Designing a nanobody against a 2'-5' RNA ligase

The starting design is a 123-residue nanobody that sits against a helix and neighbouring loops of a 2'-5' RNA ligase from Methanomicrobiales. The structures and binding effects that follow all come from computation, not measurement.

Target sequence: MTDGIAIDIALIPPDAVLEAAILINRTMNAKSENPVIRLGKETALPHISLAMGAVSEKDLPALGTILDDIAADALPLDIFPDEIVTVATGTGDRVSGLNIERTNRLLELHTTIMRAAEPFFLPRATAEMVAREPGGAVTPFTCDYCTGYPEKAAYERFSPHITLGYGEAGTGTDRSLFPCMIRCTTLAVCHLGNNCTCERILSRHTAPGSLRRP

Starting binder: QVQLQESGGGLVQAGGSLRLSCTTSGLTSRILIVSWFRQAPGEEREFVGAIARRRGFTDYADSVKGRFTISRDNAKNTFYLQMNSLKTEDTAVYYCAADGEDPRGDPRGSDYWGQGTQVTVSS

This is the structural model for those sequences.
């Protein structure tokens, strides 16, 4: 019995950005030779990854408490979409994403989360730790990317983005669906899915609001 | 459970215009995306375009961009495909389809489908 779980600690963008990403993903999937990601609002959510790794399930409450403190200090956070880019994977598949400007505030948040979360990381993410349907496949890429995230994608290599899907996104018209500034209010721990999707939110962490309570 | 019904198909001369309607019913508040697809005899189903239900964002296949426009009337739970500058190659059965909040299955497909309406463009 494994008690490990692969997670992605991510910003979940506001509803308008989710809907834009989902529309683009549906259009891309209709045209793609190998559409493997189907974005939604309840599963496989559009997101900006800030940290990724495998942890023990019993450590999730402690990590959540730390993330509550981080969120109280850092959110809301403004992020700034750049361009939509398409890159080739090692298998020759094309993946499109909305790049996010690597501001000092976003880098500081990423770094703070990584330093807090990394002590919880298990040495490897295995397929059993990834969210999936029973009997479903988990790509070696997913496990390798999650395991290697601290060395290959964090800190100096941090490159924030929203993955839109497999295939080529349109250029000017798709970009115009996104605002020039996105105000993020939600940090989430997500169960990592195949192809590094945010398959399901496990916990949400927001700043205490400035709301006047009744 | 979402139901969709297309209407407005028919015969039109090349260069002409036609507007299709897609009336939705059932759990319509859970619809995220409405898409139009078409299928000509002997061909695979082809994506035409899509609209986000709540915010009205649209996107289109290259073959129809600039000629077709998708719009909505949320008060009537109805979505429209305005087709202008029609060509004989646009002849097909046109389907509207919808995706909900947790779409599953074939990424090229949709969760709910209408029955289709025939559009025939004569030269």
């Amino acid at each position: 019995m494994t008690d490990g779980i692969a997670i992605d600690i991510a910003l979940i963008p506001p509803d308008a950005v989710l809907e834009a990403a989902i529309l683009i993903n549906r259009t891309m999937n209709a045209k793609s030779e190998n559409p493997v990601i189907r974005l939604g609002k309840e599963t496989a959510l559009p997101h900006i990854s800030l940290a990724m790794g495998a942890v023990s399930e019993k450590d999730l409450p402690a990590l959540g408490t730390i993330l509550d403190d981080i969120a109280a200090d850092a959110l809301p956070l403004d992020i700034f979409p750049d361009e939509i880019v398409t890159v080739a994977t090692g298998t020759g598949d094309r993946v499109s994403g909305l790049n996010i400007e690597r501001t000092n505030r976003l880098l500081e948040l990423h770094t703070t989360i990584m330093r807090a979360a990394e002590p919880f990381f298990l040495p490897r993410a295995t397929a059993e730790m990834v969210a999936r349907e029973p009997g479903g496949a988990v790509t070696p890429f997913t496990c390798d990317y999650c395991t290697g995230y601290p060395e290959k994608a964090a800190y100096e290599r941090f490159s924030p983005h929203i993955t839109l899907g497999y295939g080529e996104a349109g250029t000017g018209t798709d970009r115009s669906l996104f605002p020039c500034m996105i105000r993020c209010t939600t940090l989430a721990v997500c169960h990592l899915g195949n192809n590094c999707t945010c398959e399901r939110i496990l916990s949400r962490h927001t700043a205490p609001g400035s709301l006047r309570r009744p | 459970q979402v139901q969709l019904q297309e209407s407005g198909g028919g015969l039109v001369q090349a260069g002409g215009s036609l507007r299709l309607s897609c009336t939705t019913s059932g759990l319509t508040s859970r619809i995220l995306i409405v898409s139009w697809f078409r299928q000509a005899p002997g061909e695979e189903r082809e994506f035409v375009g899509a609209i986000a239900r709540r915010r009205g964002f649209t996107d289109y296949a290259d073959s129809v961009k600039g000629r077709f426009t998708i719009s909505r009337d949320n008060a009537k739970n109805t979505f429209y495909l305005q087709m202008n500058s029609l060509k004989t190659e646009d002849t097909a059965v046109y389907y509207c389809a919808a995706d909900g909040e947790d779409p599953r299955g074939d990424p090229r497909g949709s969760d709910y489908w209408g029955q289709g309406t025939q559009v025939t463009v004569s030269s």

Numbering runs sequentially along each chain, without an antibody scheme. The binder's CDR1 and CDR2 lie against the target helix around E19, I22 and L23, while CDR3 follows the target loop around P35, R38 and E42. Every mutation is in the binder, and each mutant is compared with the baseline, the best design so far.

We begin with L32E/R54F/G105D. L32 rests on target K41, R54 forms salt bridges with target D15 and E19, and G105 grazes target R38. For this mutant, predicted binding is greatly diminished. No reliable pose emerges. Losing the salt bridges could be costly, but the three mutations cannot be separated.

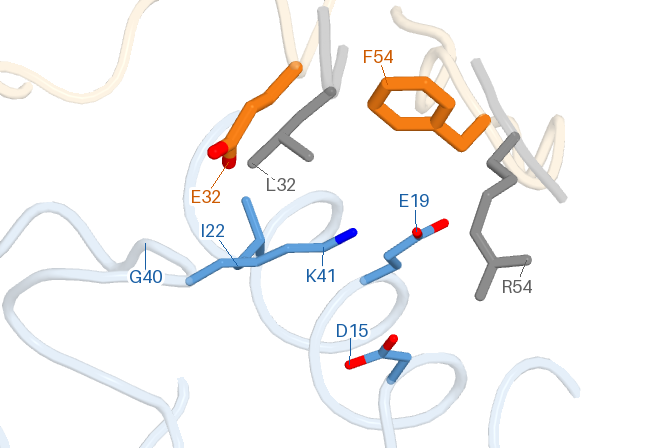
R54F and L32E near target D15, E19 and K41, with old side chains gray, new ones orange and target residues blue. Dashes in these pictures mark polar contacts in a single prediction; a bond that most other predictions lack is treated as absent in the text.

In A50V/I51K/E101F, A50 and I51 originally brush target L23, while E101 lies against target E42 and makes a backbone hydrogen bond with K41. The computed effect on binding is a large reduction. The binder shifts: V50 meets target T27, K51 finds no steady partner, and F101 lies on target E19, I22 and K41. Binder L32 and I33 lose their contacts, which the new ones apparently cannot replace.

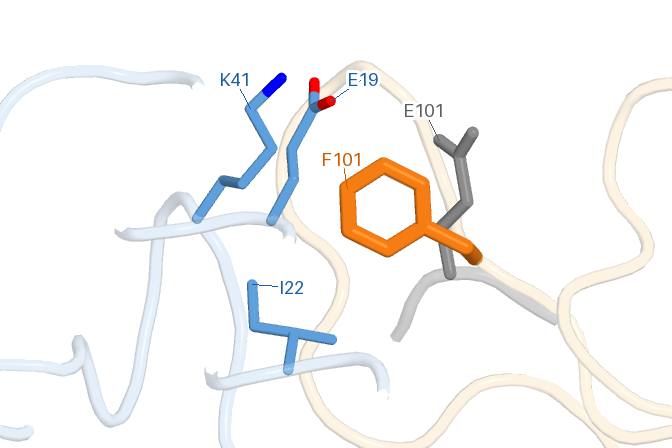
E101F with target E19, I22 and K41, the old binder overlaid on the new pose.

L32W enlarges the leucine resting on target K41. With this mutation, the binder is expected to fall far short of the baseline. Its placement becomes uncertain, perhaps because an indole is too bulky for this spot.

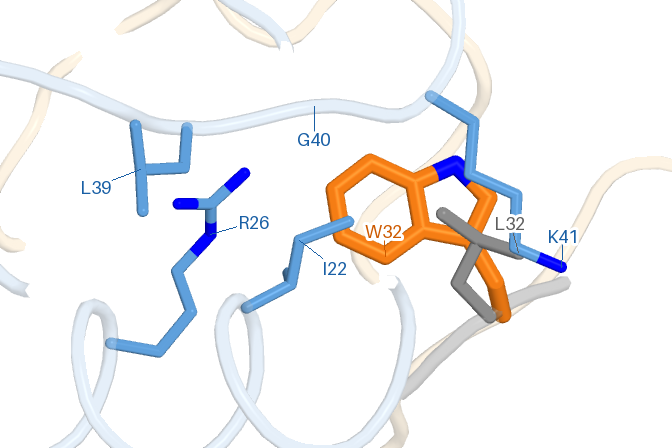
L32W near target I22, R26 and K41.

D59N changes a CDR2 aspartate that touches target T27 and sits near the like charge of target D174. Predicted binding is enhanced, and this mutant becomes the baseline. N59 contacts target L23 and hydrogen bonds to T27 and the backbone of G172. The amide probably relieves repulsion while adding a hydrogen bond donor, with almost no change in size.

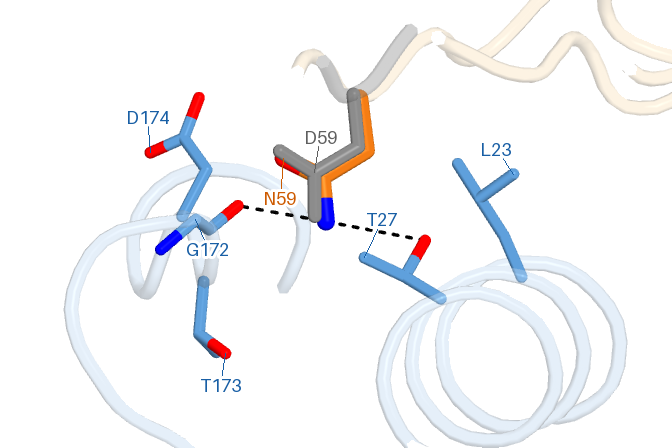
D59N with target L23, T27, G172 and D174.

G105L adds a side chain to a CDR3 glycine that only skims target R38. Against the baseline, the modelled effect is a reduction in binding. The leucine makes no lasting contact, and binder P107 leaves target P35. The loop may need glycine's backbone freedom.

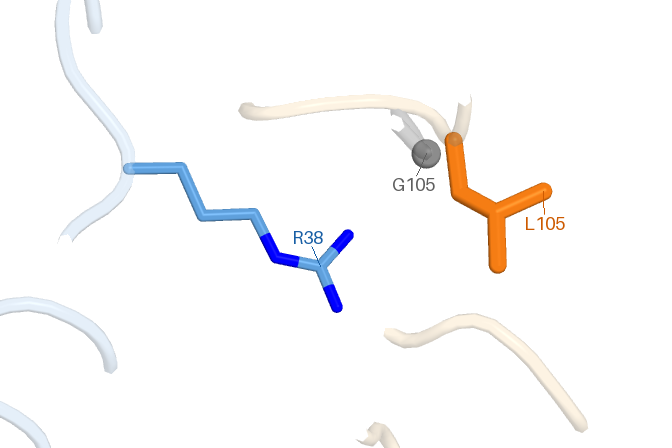
G105L near target R38.

E101N removes a negative charge lying against target E42. This mutant is predicted to underperform the baseline. N101 still touches E42 and hydrogen bonds to the backbone of target K41, so the contacts do not explain the loss. Removing a like charge does not always help.

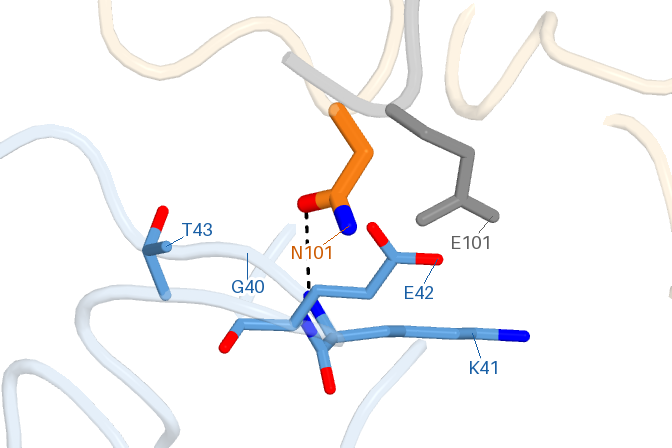
E101N with target G40, K41, E42 and T43.

F57K replaces a ring that covers target A16, E19, A20 and L177. The mutant's computed binding is sharply diminished. Of these partners K57 keeps only L177, and binder N59 loses its bond to target G172. A flexible, charged chain seems a poor cover for this largely nonpolar patch.

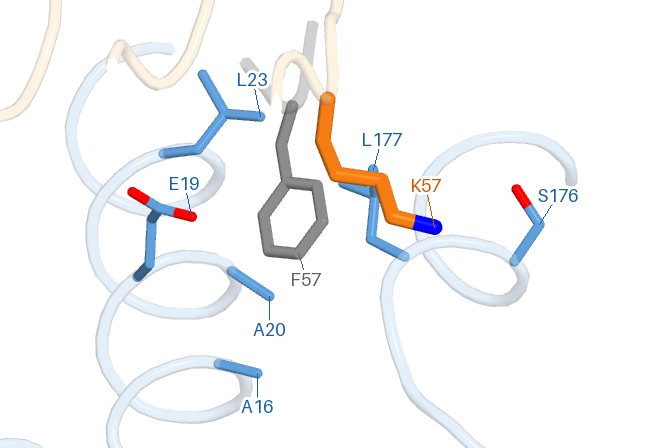
F57K with target A16, E19, A20 and L177.

N59P alters the asparagine bonded to target T27 and G172. The predicted effect is a large drop in binding. P59 merely rests on T27, and binder L32 and R55 lose contacts with target K41 and D15, respectively. Proline cannot donate hydrogen bonds and restricts the backbone, and either could matter.

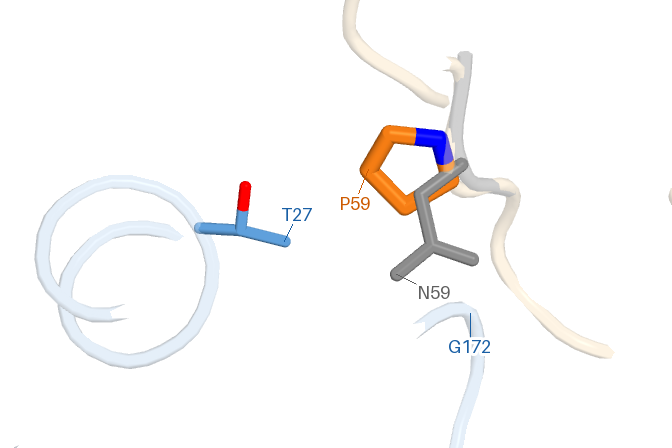
N59P with target T27 and G172, the old binder overlaid on the new pose.

I33W changes the CDR1 isoleucine seated on target I22, L23 and R26. With tryptophan here, the binder is expected to trail the baseline badly. No dependable pose is found, suggesting that the large ring does not fit against the helix.

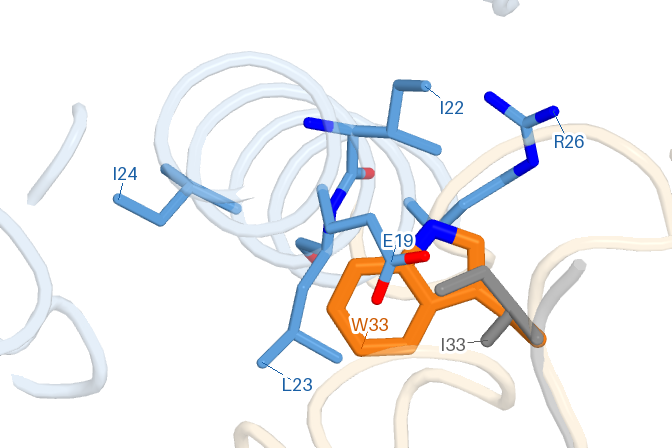
I33W near target I22, L23 and R26, the mutant overlaid on the earlier design's pose.

L32W returns, now alongside N59, again replacing the leucine on target K41. Predicted binding is greatly diminished. The pose is once more unresolved, so the difficulty with tryptophan appears in both backgrounds.

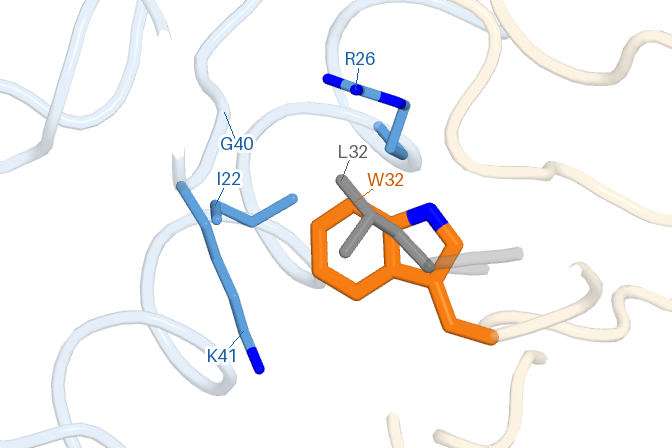
L32W beside target I22, R26, G40 and K41.

D99S/G100M/D111I changes three CDR3 residues. D99 forms a salt bridge with target R26, G100 lightly touches target R38, and D111 pairs with that same arginine. The modelled effect on binding is a steep reduction, with no trustworthy pose. Stripping acids from a basic patch is a plausible cause, although the methionine may contribute.

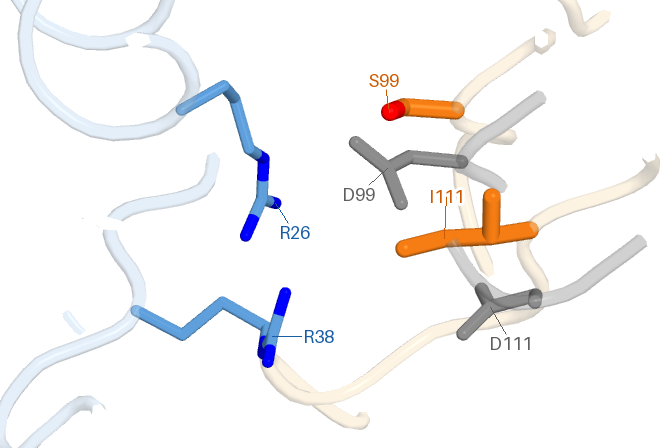
D99S and D111I with target R26 and R38.

I33F puts a phenyl ring in place of the isoleucine on target I22, L23 and R26. This binder is predicted to bind much more weakly than the baseline. F33 touches the same residues, but binder N59 loses its bond to target G172 and binder D62 leaves target T171. The ring may disturb how the rest of the binder sits.

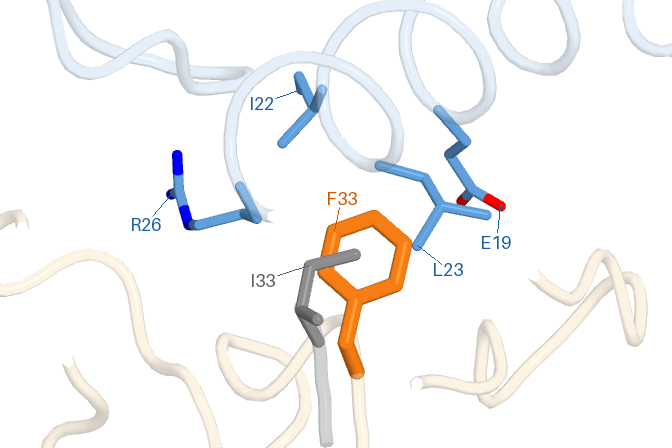
I33F with target I22, L23 and R26.

R55L replaces a CDR2 arginine that lies along target D15, A16 and E19 and forms a salt bridge with D15. Computed binding is enhanced, and the mutation joins the baseline. L55 gives up D15 but keeps the packing on A16 and E19 and a backbone hydrogen bond to E19. Perhaps leucine covers this surface without the cost of immobilizing a long, charged chain.

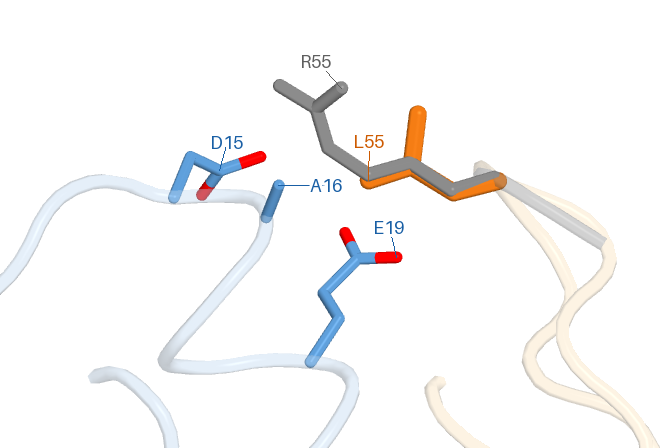
R55L with target D15, A16 and E19.

R108K shortens a CDR3 side chain resting on target P35 while preserving its charge. The expected effect is a reduction in binding. K108 still touches P35, but binder L55 and E101 lose hydrogen bonds to target E19 and K41, respectively, as other contacts form. Arginine's flat guanidinium may suit this loop better, though the evidence is indirect.

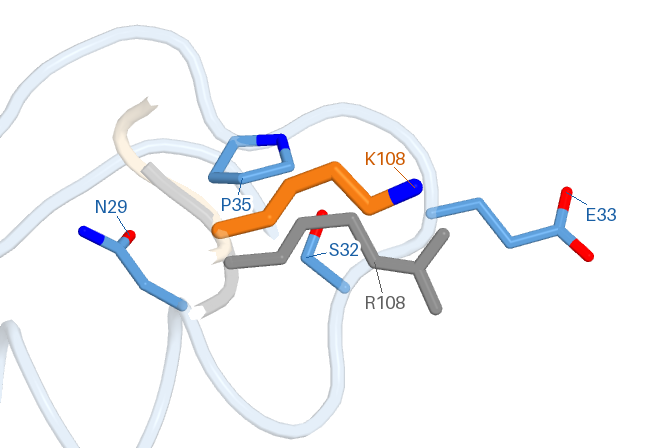
R108K with target S32, E33 and P35.

D102T changes an aspartate that now only grazes target R38. With threonine, the binder is predicted to underperform the baseline. T102 brushes target E42 and T43, while binder N59 and D62 lose hydrogen bonds to target G172 and T171. The local contacts offer no clear explanation.

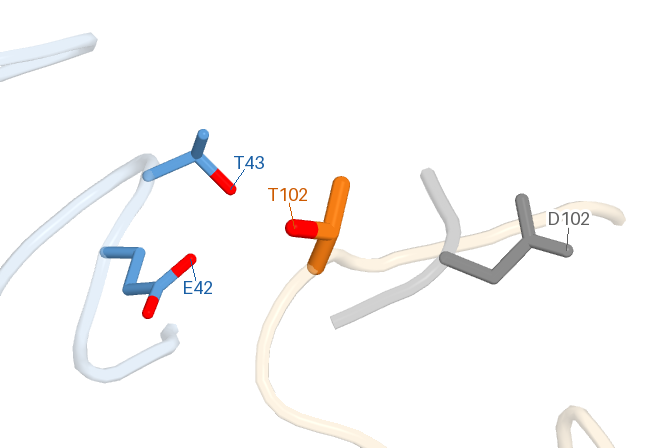
D102T near target E42 and T43.

F57Y/D106N/S110P combines three mutations. F57 covers target A16, E19, A20 and L177, D106 skims target R38, and S110 has no steady partner. Predicted binding is enhanced, and all three are carried forward. Y57 covers the same patch, and N106 and P110 remain peripheral. Elsewhere, binder R30 gains a salt bridge to target E42, binder E101 bonds to the backbone of target T43, and binder P107 reaches target V36. CDR3 may be better organized, but no single mutation can take the credit.

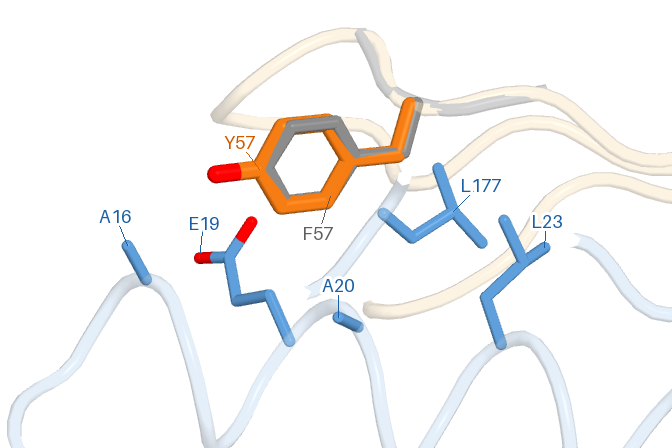
F57Y with target A16, E19, A20 and L177.

G100K adds a long, positive side chain to a glycine whose backbone hydrogen bonds to target R38. The computed effect on binding is a reduction. That bond survives, but binder R30, L32 and R108 lose contacts with target E42, K41 and N34, respectively. Added bulk or charge beside the arginine may unsettle the loops.

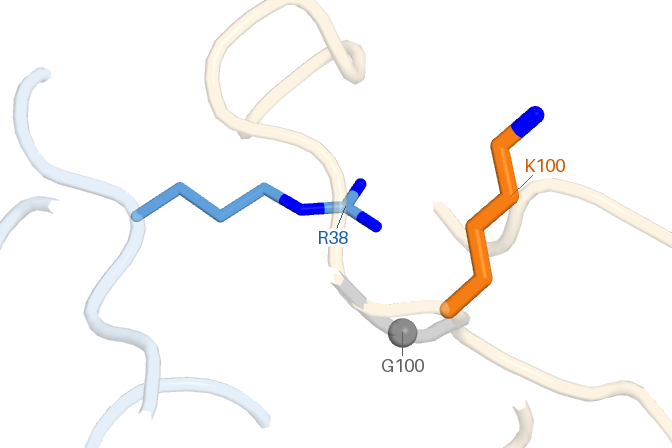
G100K near target R38.

I33L swaps the isoleucine on target I22, L23 and R26 for its isomer. With leucine, the binder is expected to fall far below the baseline. L33 keeps those partners, yet binder D62 and G100 lose hydrogen bonds to target T171 and R38, even as other bonds to R38 form. Taken with tryptophan and phenylalanine, this suggests that isoleucine's β-branched shape matters beyond being hydrophobic.

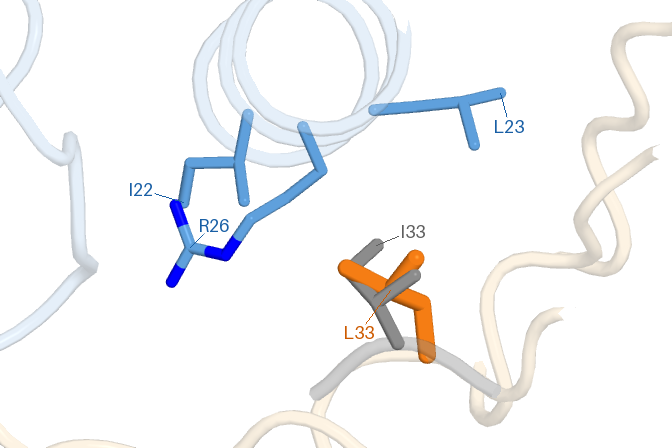
I33L with target I22, L23 and R26.

The best design overall is R55L/F57Y/N59/D106N/S110P, with N59 coming from the D59N mutation. It is predicted to bind far better than the start, with a confidently modelled interface.

Final binder: QVQLQESGGGLVQAGGSLRLSCTTSGLTSRILIVSWFRQAPGEEREFVGAIARRLGYTNYADSVKGRFTISRDNAKNTFYLQMNSLKTEDTAVYYCAADGEDPRGNPRGPDYWGQGTQVTVSS

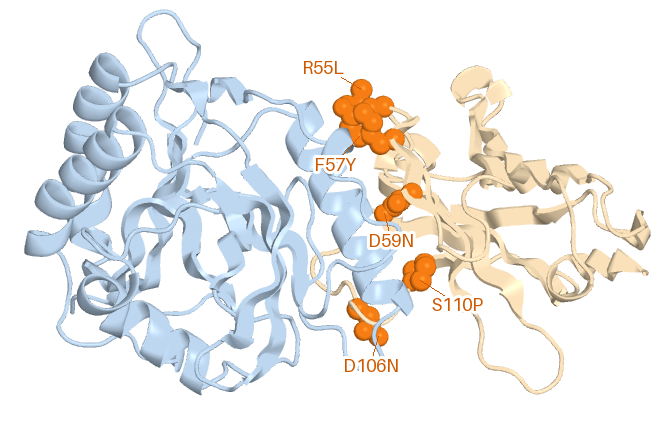
The final complex, with the target pale blue, the binder pale orange and side chains that differ from the start as orange spheres.

Along the target helix, the predictions favor closely fitted nonpolar side chains: binder I33 on target I22, L23 and R26, an aromatic ring at binder 57 over target A16, A20 and L177, and leucine at binder 55. Beside the helix, they favor binder L32 on target K41 and a neutral amide at binder 59 that bonds to target T27 and G172.

The preferred design also pairs charges: binder R54 with target D15 and E19, R30 with target E42, D99 with target R26, and D111 with target R38, although none of these pairs is tested alone. In CDR3, the predictions favor keeping G100, E101, D102, G105 and R108. They argue against tryptophan at binder 32, reshaping I33, lysine at 57, aspartate or proline at 59, and large side chains in place of those glycines.